Biochemist: The target is a helix-turn-helix domain protein from Bacilli: MRNERLISLRNKKGLTQIEAAKQIGISCSMLAMMETGHRTGSYTTLKKVADFYEVSIDDLFDENFFEHQSRRTRENESA

The starting nanobody is: QVQLQESGGGLVQPGGSLRLSCAASGTDEPLVILGWYRQAPGKERELVASIAFGGRARYAESVEGRFTISRDNVKNTLYLQMNSLKPEDTAMYYCRDFSHESWGQGTQVTVSS

Structural biologist: Every structure here is computed, and each verdict on binding comes from those models rather than from measurement.

Biochemist: Numbering each chain sequentially, does changing the nanobody's phenylalanine 53 to valine qualify as a predicted improvement?

Structural biologist: It qualifies; predicted binding goes up. In CDR2, Phe53 lies against the target's Tyr43 and makes a backbone hydrogen bond to its Asp58. Valine gives up that bond but keeps Tyr43 and reaches the target's Ile57, suggesting that a compact branched side chain fits this hydrophobic spot better. This design becomes the running best.

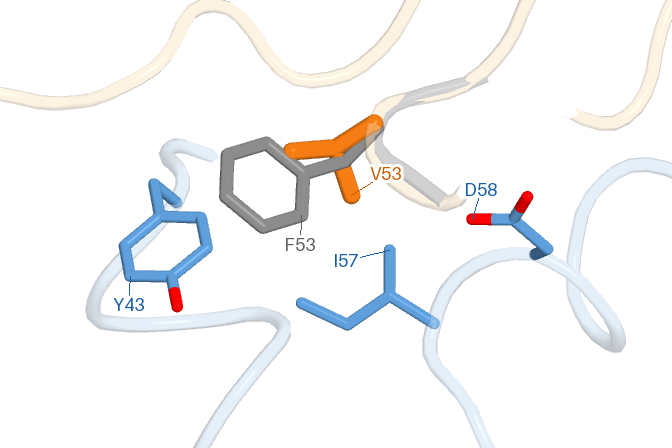
Phenylalanine 53 to valine beside target Tyr43, Ile57 and Asp58, with the old side chain gray, the new one orange and target residues blue. In every panel, a dashed line is a polar contact in that particular model; a bond that most other predictions lack is treated as absent in the text.

Biochemist: With glycine 54 to histidine and arginine 58 to lysine, would you predict a stronger or weaker binder?

Structural biologist: Neither; the prediction is comparable. In CDR2, His54 keeps the backbone bond to the target's Asp58 and also rests against it. Lys58 preserves the salt bridge to the target's Glu63 but loses a hydrogen bond to its Phe61 backbone. Gains and losses may cancel, and neither substitution is kept.

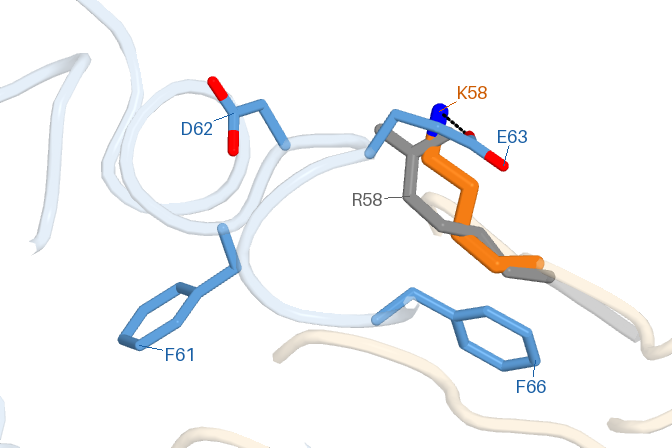
Arginine 58 to lysine near target Phe61, Asp62, Glu63 and Phe66.

Biochemist: Should I expect valine 32 to glycine to boost binding?

Structural biologist: No, expect a steep decline. Val32 in CDR1 nestles among the target's Tyr43, Leu46 and Phe61. Glycine has no side chain to fill that space, which probably explains why the model finds no convincing placement for the nanobody.

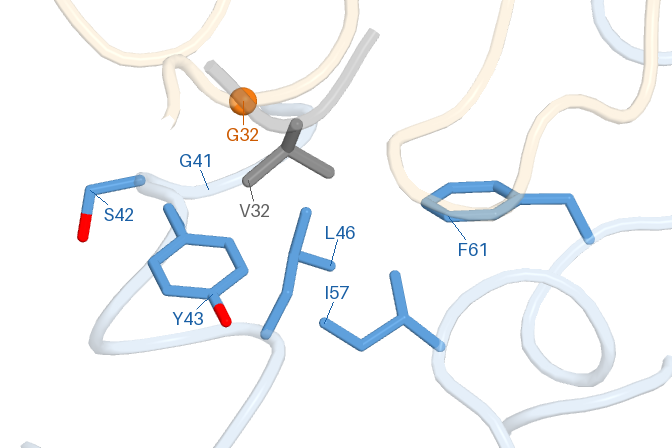
Valine 32 to glycine among target Tyr43, Leu46, Ile57 and Phe61.

Biochemist: Is the design with proline 30 to alanine and arginine 56 to tryptophan predicted to bind less well than the running best?

Structural biologist: Yes, less well. Pro30 in CDR1 leans on the target's Tyr43, which alanine only grazes. In CDR2, tryptophan touches the target's Asp58 and Asp59 but, being uncharged, cannot replace arginine's salt bridge to Asp59. Either loss could be responsible.

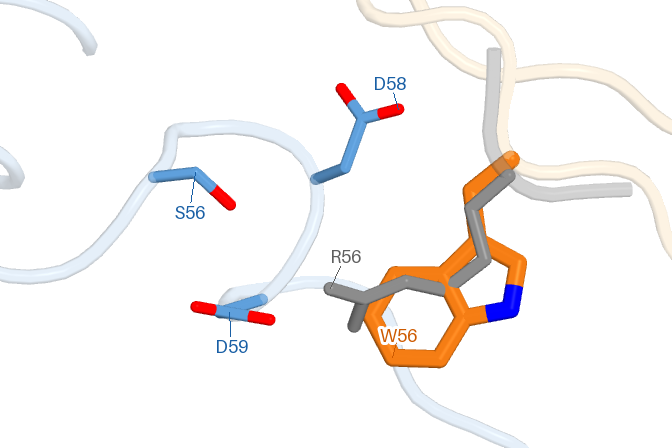
Arginine 56 to tryptophan near target Ser56, Asp58 and Asp59.

Biochemist: Do valine 53 to isoleucine and tyrosine 59 to leucine make a better or worse binder in the model?

Structural biologist: Neither; it stays comparable. Isoleucine, branched like valine, meets the same target residues, Tyr43 and Ile57. Position 59 in CDR2 only brushes the target's Phe66 either way. The running best stands.

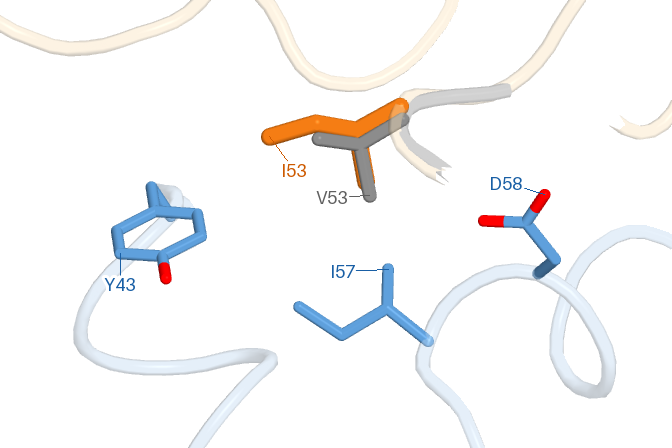
Valine 53 to isoleucine beside target Tyr43, Ile57 and Asp58.

Biochemist: Do alanine 52 to phenylalanine and glycine 55 to tyrosine compromise predicted binding?

Structural biologist: No, they improve it. Ala52 in CDR2 touches only the target's Asp58, whereas phenylalanine also reaches its Phe61 and Phe65. Tyr55 keeps glycine's backbone bond to Asp58. The nanobody's Arg58 trades its salt bridge with the target's Glu63 for a bond to that residue's backbone. The new aromatic packing is a plausible cause, though the substitutions come together. Both join Val53 in the running best.

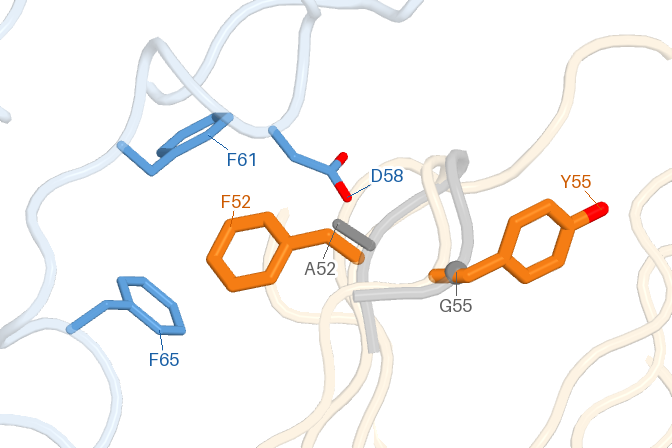
Alanine 52 to phenylalanine and glycine 55 to tyrosine near target Asp58, Phe61 and Phe65.

Biochemist: Does glycine 54 to serine earn a place among the predicted improvements?

Structural biologist: It doesn't; predicted binding drops sharply. Serine bonds to the target's Asp58 through its side chain, replacing glycine's backbone bond. The nanobody's Val32 loses the target's Phe61, and framework Leu47 loses Phe66 and Gln69. Histidine kept the backbone bond and was tolerated in an earlier pairing, so that bond may matter more than size.

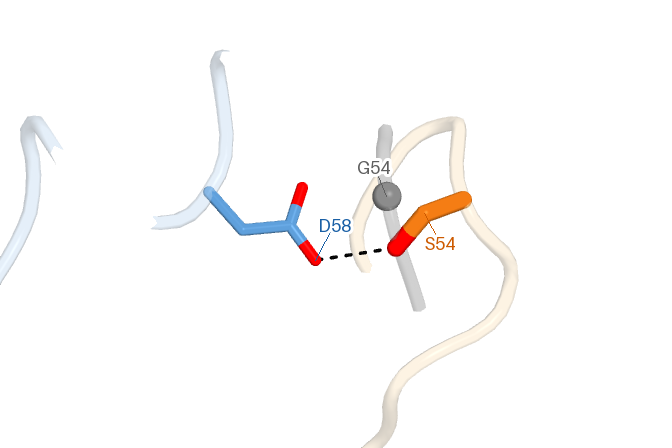
Glycine 54 to serine beside target Asp58.

Biochemist: Would you call the design with phenylalanine 52 to serine and tyrosine 55 to isoleucine stronger or weaker in prediction?

Structural biologist: Much weaker, with no reliable binding arrangement emerging. Small, polar serine is unlikely to replace a ring set against the target's Phe61 and Phe65, while isoleucine could strain the turn that bonds to its Asp58. Their effects cannot be separated.

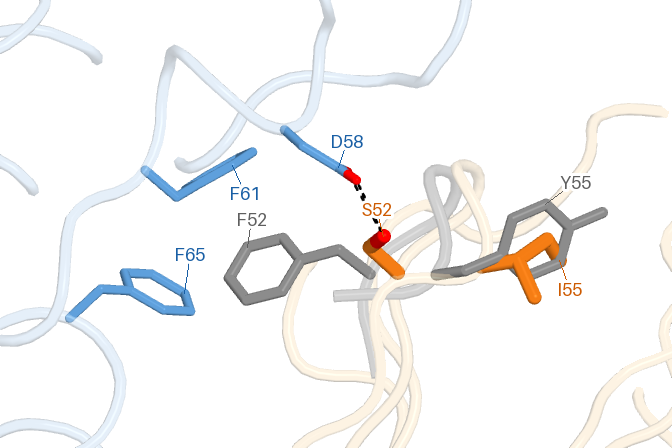
Phenylalanine 52 to serine and tyrosine 55 to isoleucine near target Asp58, Phe61 and Phe65.

Biochemist: Should I expect a boost from returning valine 53 to phenylalanine?

Structural biologist: No, expect a large decline. Phe53 regains its backbone bond to the target's Asp58 but loses Ile57. The nanobody's Tyr55 and Arg56 lose their own backbone bonds to Asp58, and its Val32 leaves the target's Phe61. The bulky ring seems to unseat the loop.

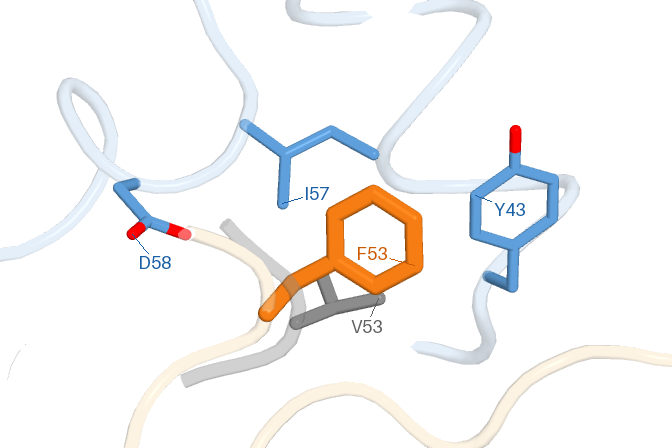
Valine 53 to phenylalanine beside target Tyr43, Ile57 and Asp58.

Biochemist: With isoleucine 33 to leucine and serine 99 to asparagine, is modelled binding poorer than the running best's?

Structural biologist: Yes, far poorer. Ile33 in CDR1 touches the target's Phe61 and Phe65; leucine retains only Phe65. In CDR3, Asn99 stays against the target's Thr40 and adds a bond to its Gly41 backbone. But the nanobody's Val32 loses Phe61 and its Phe98 loses Phe65, and that lost packing may outweigh the new bond.

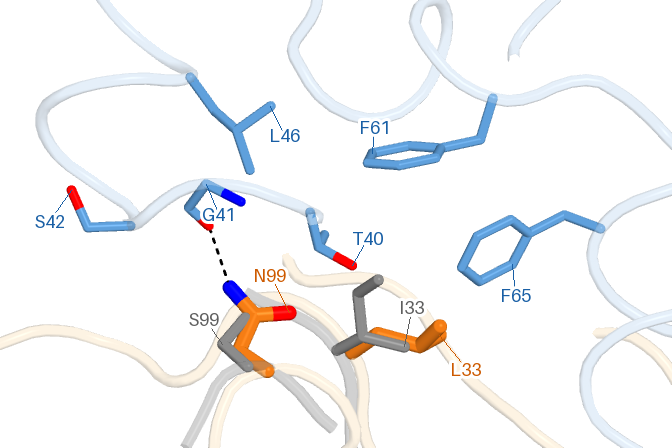
Isoleucine 33 to leucine and serine 99 to asparagine near target Thr40, Gly41, Phe61 and Phe65.

Biochemist: Does isoleucine 33 to leucine alone give a better or worse predicted binder?

Structural biologist: A worse one. Here leucine meets the target's Phe66 instead of Phe61 and Phe65, and the nanobody's Phe98 again loses Phe65. Both side chains are hydrophobic and similar in size, so the position of the branch probably matters.

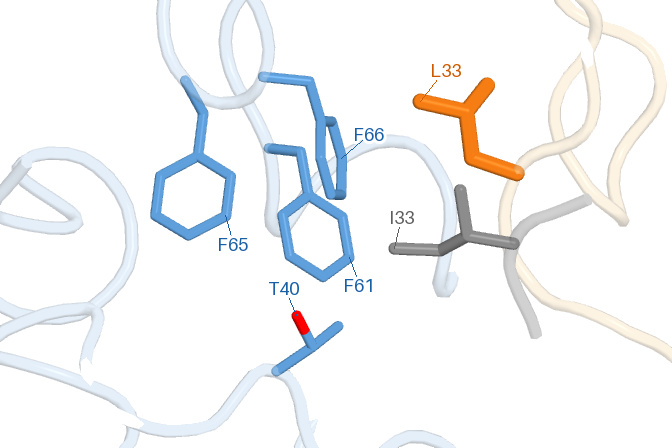
Isoleucine 33 to leucine near target Phe61, Phe65 and Phe66.

Biochemist: Does combining isoleucine 33 to leucine with glycine 54 to serine compromise predicted binding?

Structural biologist: Yes, severely. Leucine now touches the target's Phe61, Phe65 and Phe66, so its own contacts don't explain the result. Ser54 again replaces the backbone bond to the target's Asp58 with a side-chain one, and the nanobody's Leu47 and Ser50 pull away from Phe66. The drop resembles that with Ser54 alone.

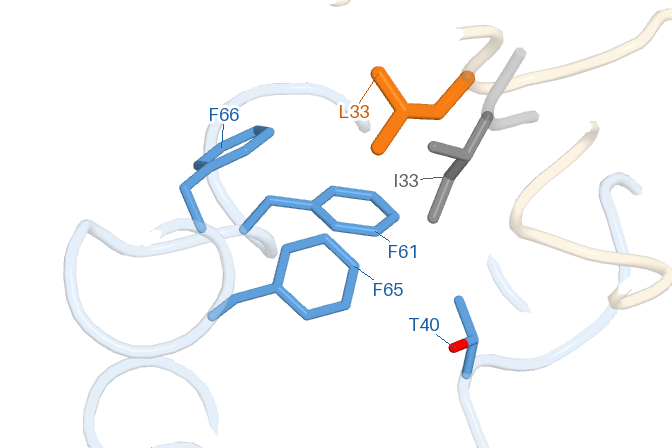
Isoleucine 33 to leucine beside target Thr40, Phe61, Phe65 and Phe66.

Biochemist: Do isoleucine 33 to leucine and leucine 34 to methionine qualify as a predicted gain?

Structural biologist: They don't; predicted binding goes down. Leu33 trades the target's Phe61 and Phe65 for Phe66, which the nanobody's Leu47 and Ser50 lose. Position 34 in CDR1 has no lasting target contact with either side chain, and methionine brings no evident rescue.

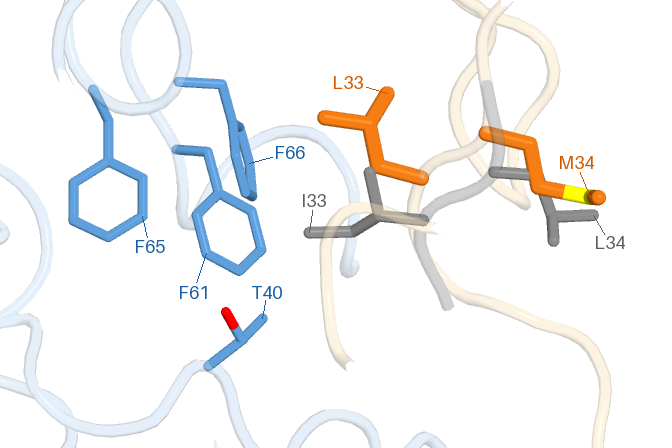
Isoleucine 33 to leucine and leucine 34 to methionine, with target Phe61, Phe65 and Phe66.

Biochemist: With glycine 54 to serine and tyrosine 55 to glycine, is the predicted binder stronger or weaker?

Structural biologist: Far weaker. Both positions lose their backbone bonds to the target's Asp58, though serine's side chain bonds to it. The nanobody's Val32 also loses the target's Phe61, and its Phe52 loses Phe65. Glycine's flexibility apparently cannot make up for Ser54.

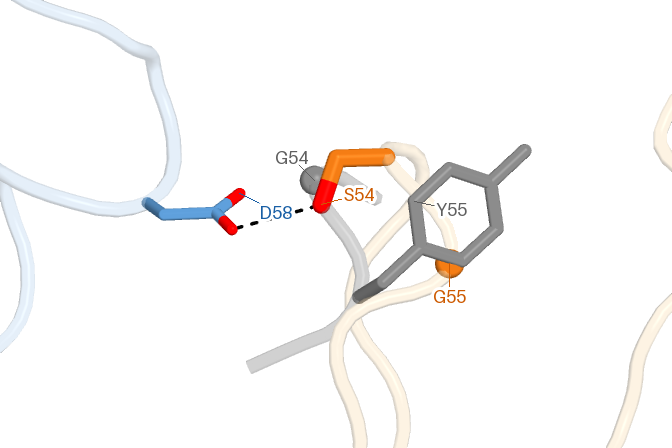
Glycine 54 to serine and tyrosine 55 to glycine beside target Asp58.

Biochemist: Should I expect leucine 34 to methionine with valine 53 to phenylalanine to boost binding?

Structural biologist: No, expect a steep fall. Met34 makes no stable target contact. As with Phe53 alone, contact with the target's Ile57 disappears, along with the backbone bonds from the nanobody's Tyr55 and Arg56 to the target's Asp58. The ring is the likely cause.

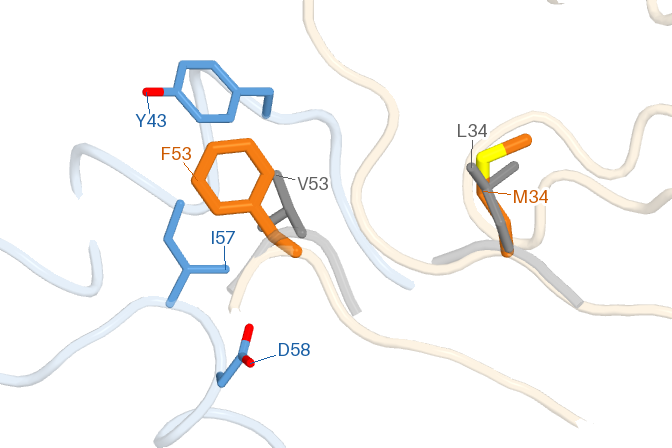
Valine 53 to phenylalanine and leucine 34 to methionine, with target Tyr43, Ile57 and Asp58.

Biochemist: Is serine 99 to asparagine alone predicted to bind less well than the running best?

Structural biologist: Yes, less well. Asparagine keeps the target's Thr40 and bonds to its Gly41 backbone, but the nanobody shifts. Its Ile33 and Phe52 slide from the target's Phe65 to Phe66, so the longer side chain may gain its bond at the expense of packing.

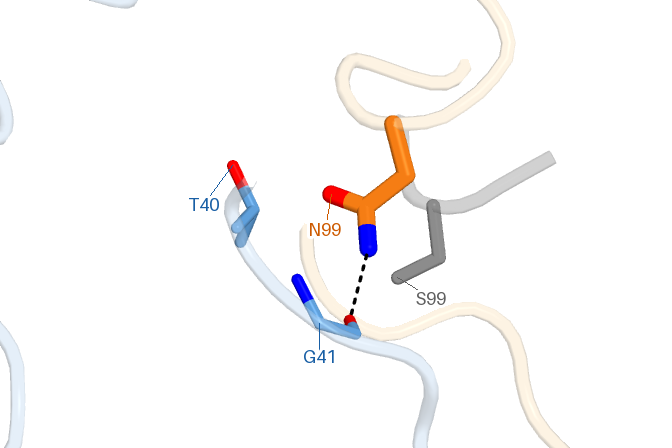
Serine 99 to asparagine beside target Thr40 and Gly41.

Biochemist: Which design is best overall?

Structural biologist: The one carrying phenylalanine 53 to valine, alanine 52 to phenylalanine and glycine 55 to tyrosine. It is predicted to bind far better than the start, with moderate confidence in the interface: QVQLQESGGGLVQPGGSLRLSCAASGTDEPLVILGWYRQAPGKERELVASIFVGYRARYAESVEGRFTISRDNVKNTLYLQMNSLKPEDTAMYYCRDFSHESWGQGTQVTVSS

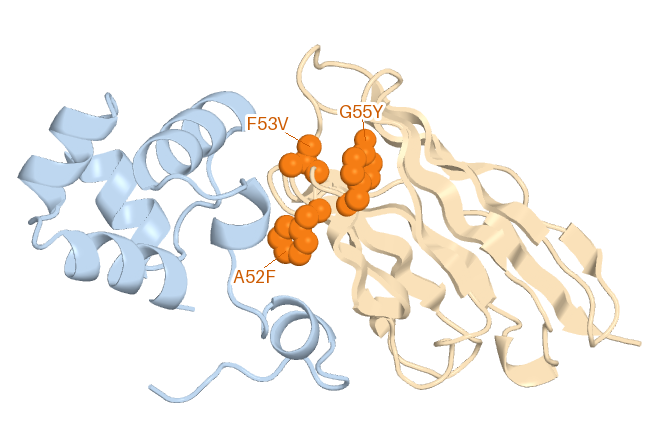
The final complex, with the target pale blue, the nanobody pale orange and side chains that differ from the start as orange spheres.

Biochemist: What does this target want from a binder?

Structural biologist: The predictions favor well-fitted hydrophobic side chains against its Tyr43, Leu46, Ile57, Phe61 and Phe65. On the nanobody, that means valine at 32, isoleucine at 33, phenylalanine at 52, and valine or perhaps isoleucine at 53, with Leu47 and Phe98 covering the target's helix from Phe65 to Ser70. They also favor a CDR2 turn whose backbone, through Gly54, Tyr55 and Arg56, bonds to the target's Asp58, and small serine at 99.

They disfavor glycine at 32, leucine at 33, phenylalanine at 53, serine at 54 and asparagine at 99. Replacing Pro30 with Arg56, or Phe52 with Tyr55 changed alongside it, also fares poorly when each pair is altered together. In these models, a new hydrogen bond does not pay when it disturbs the surrounding packing.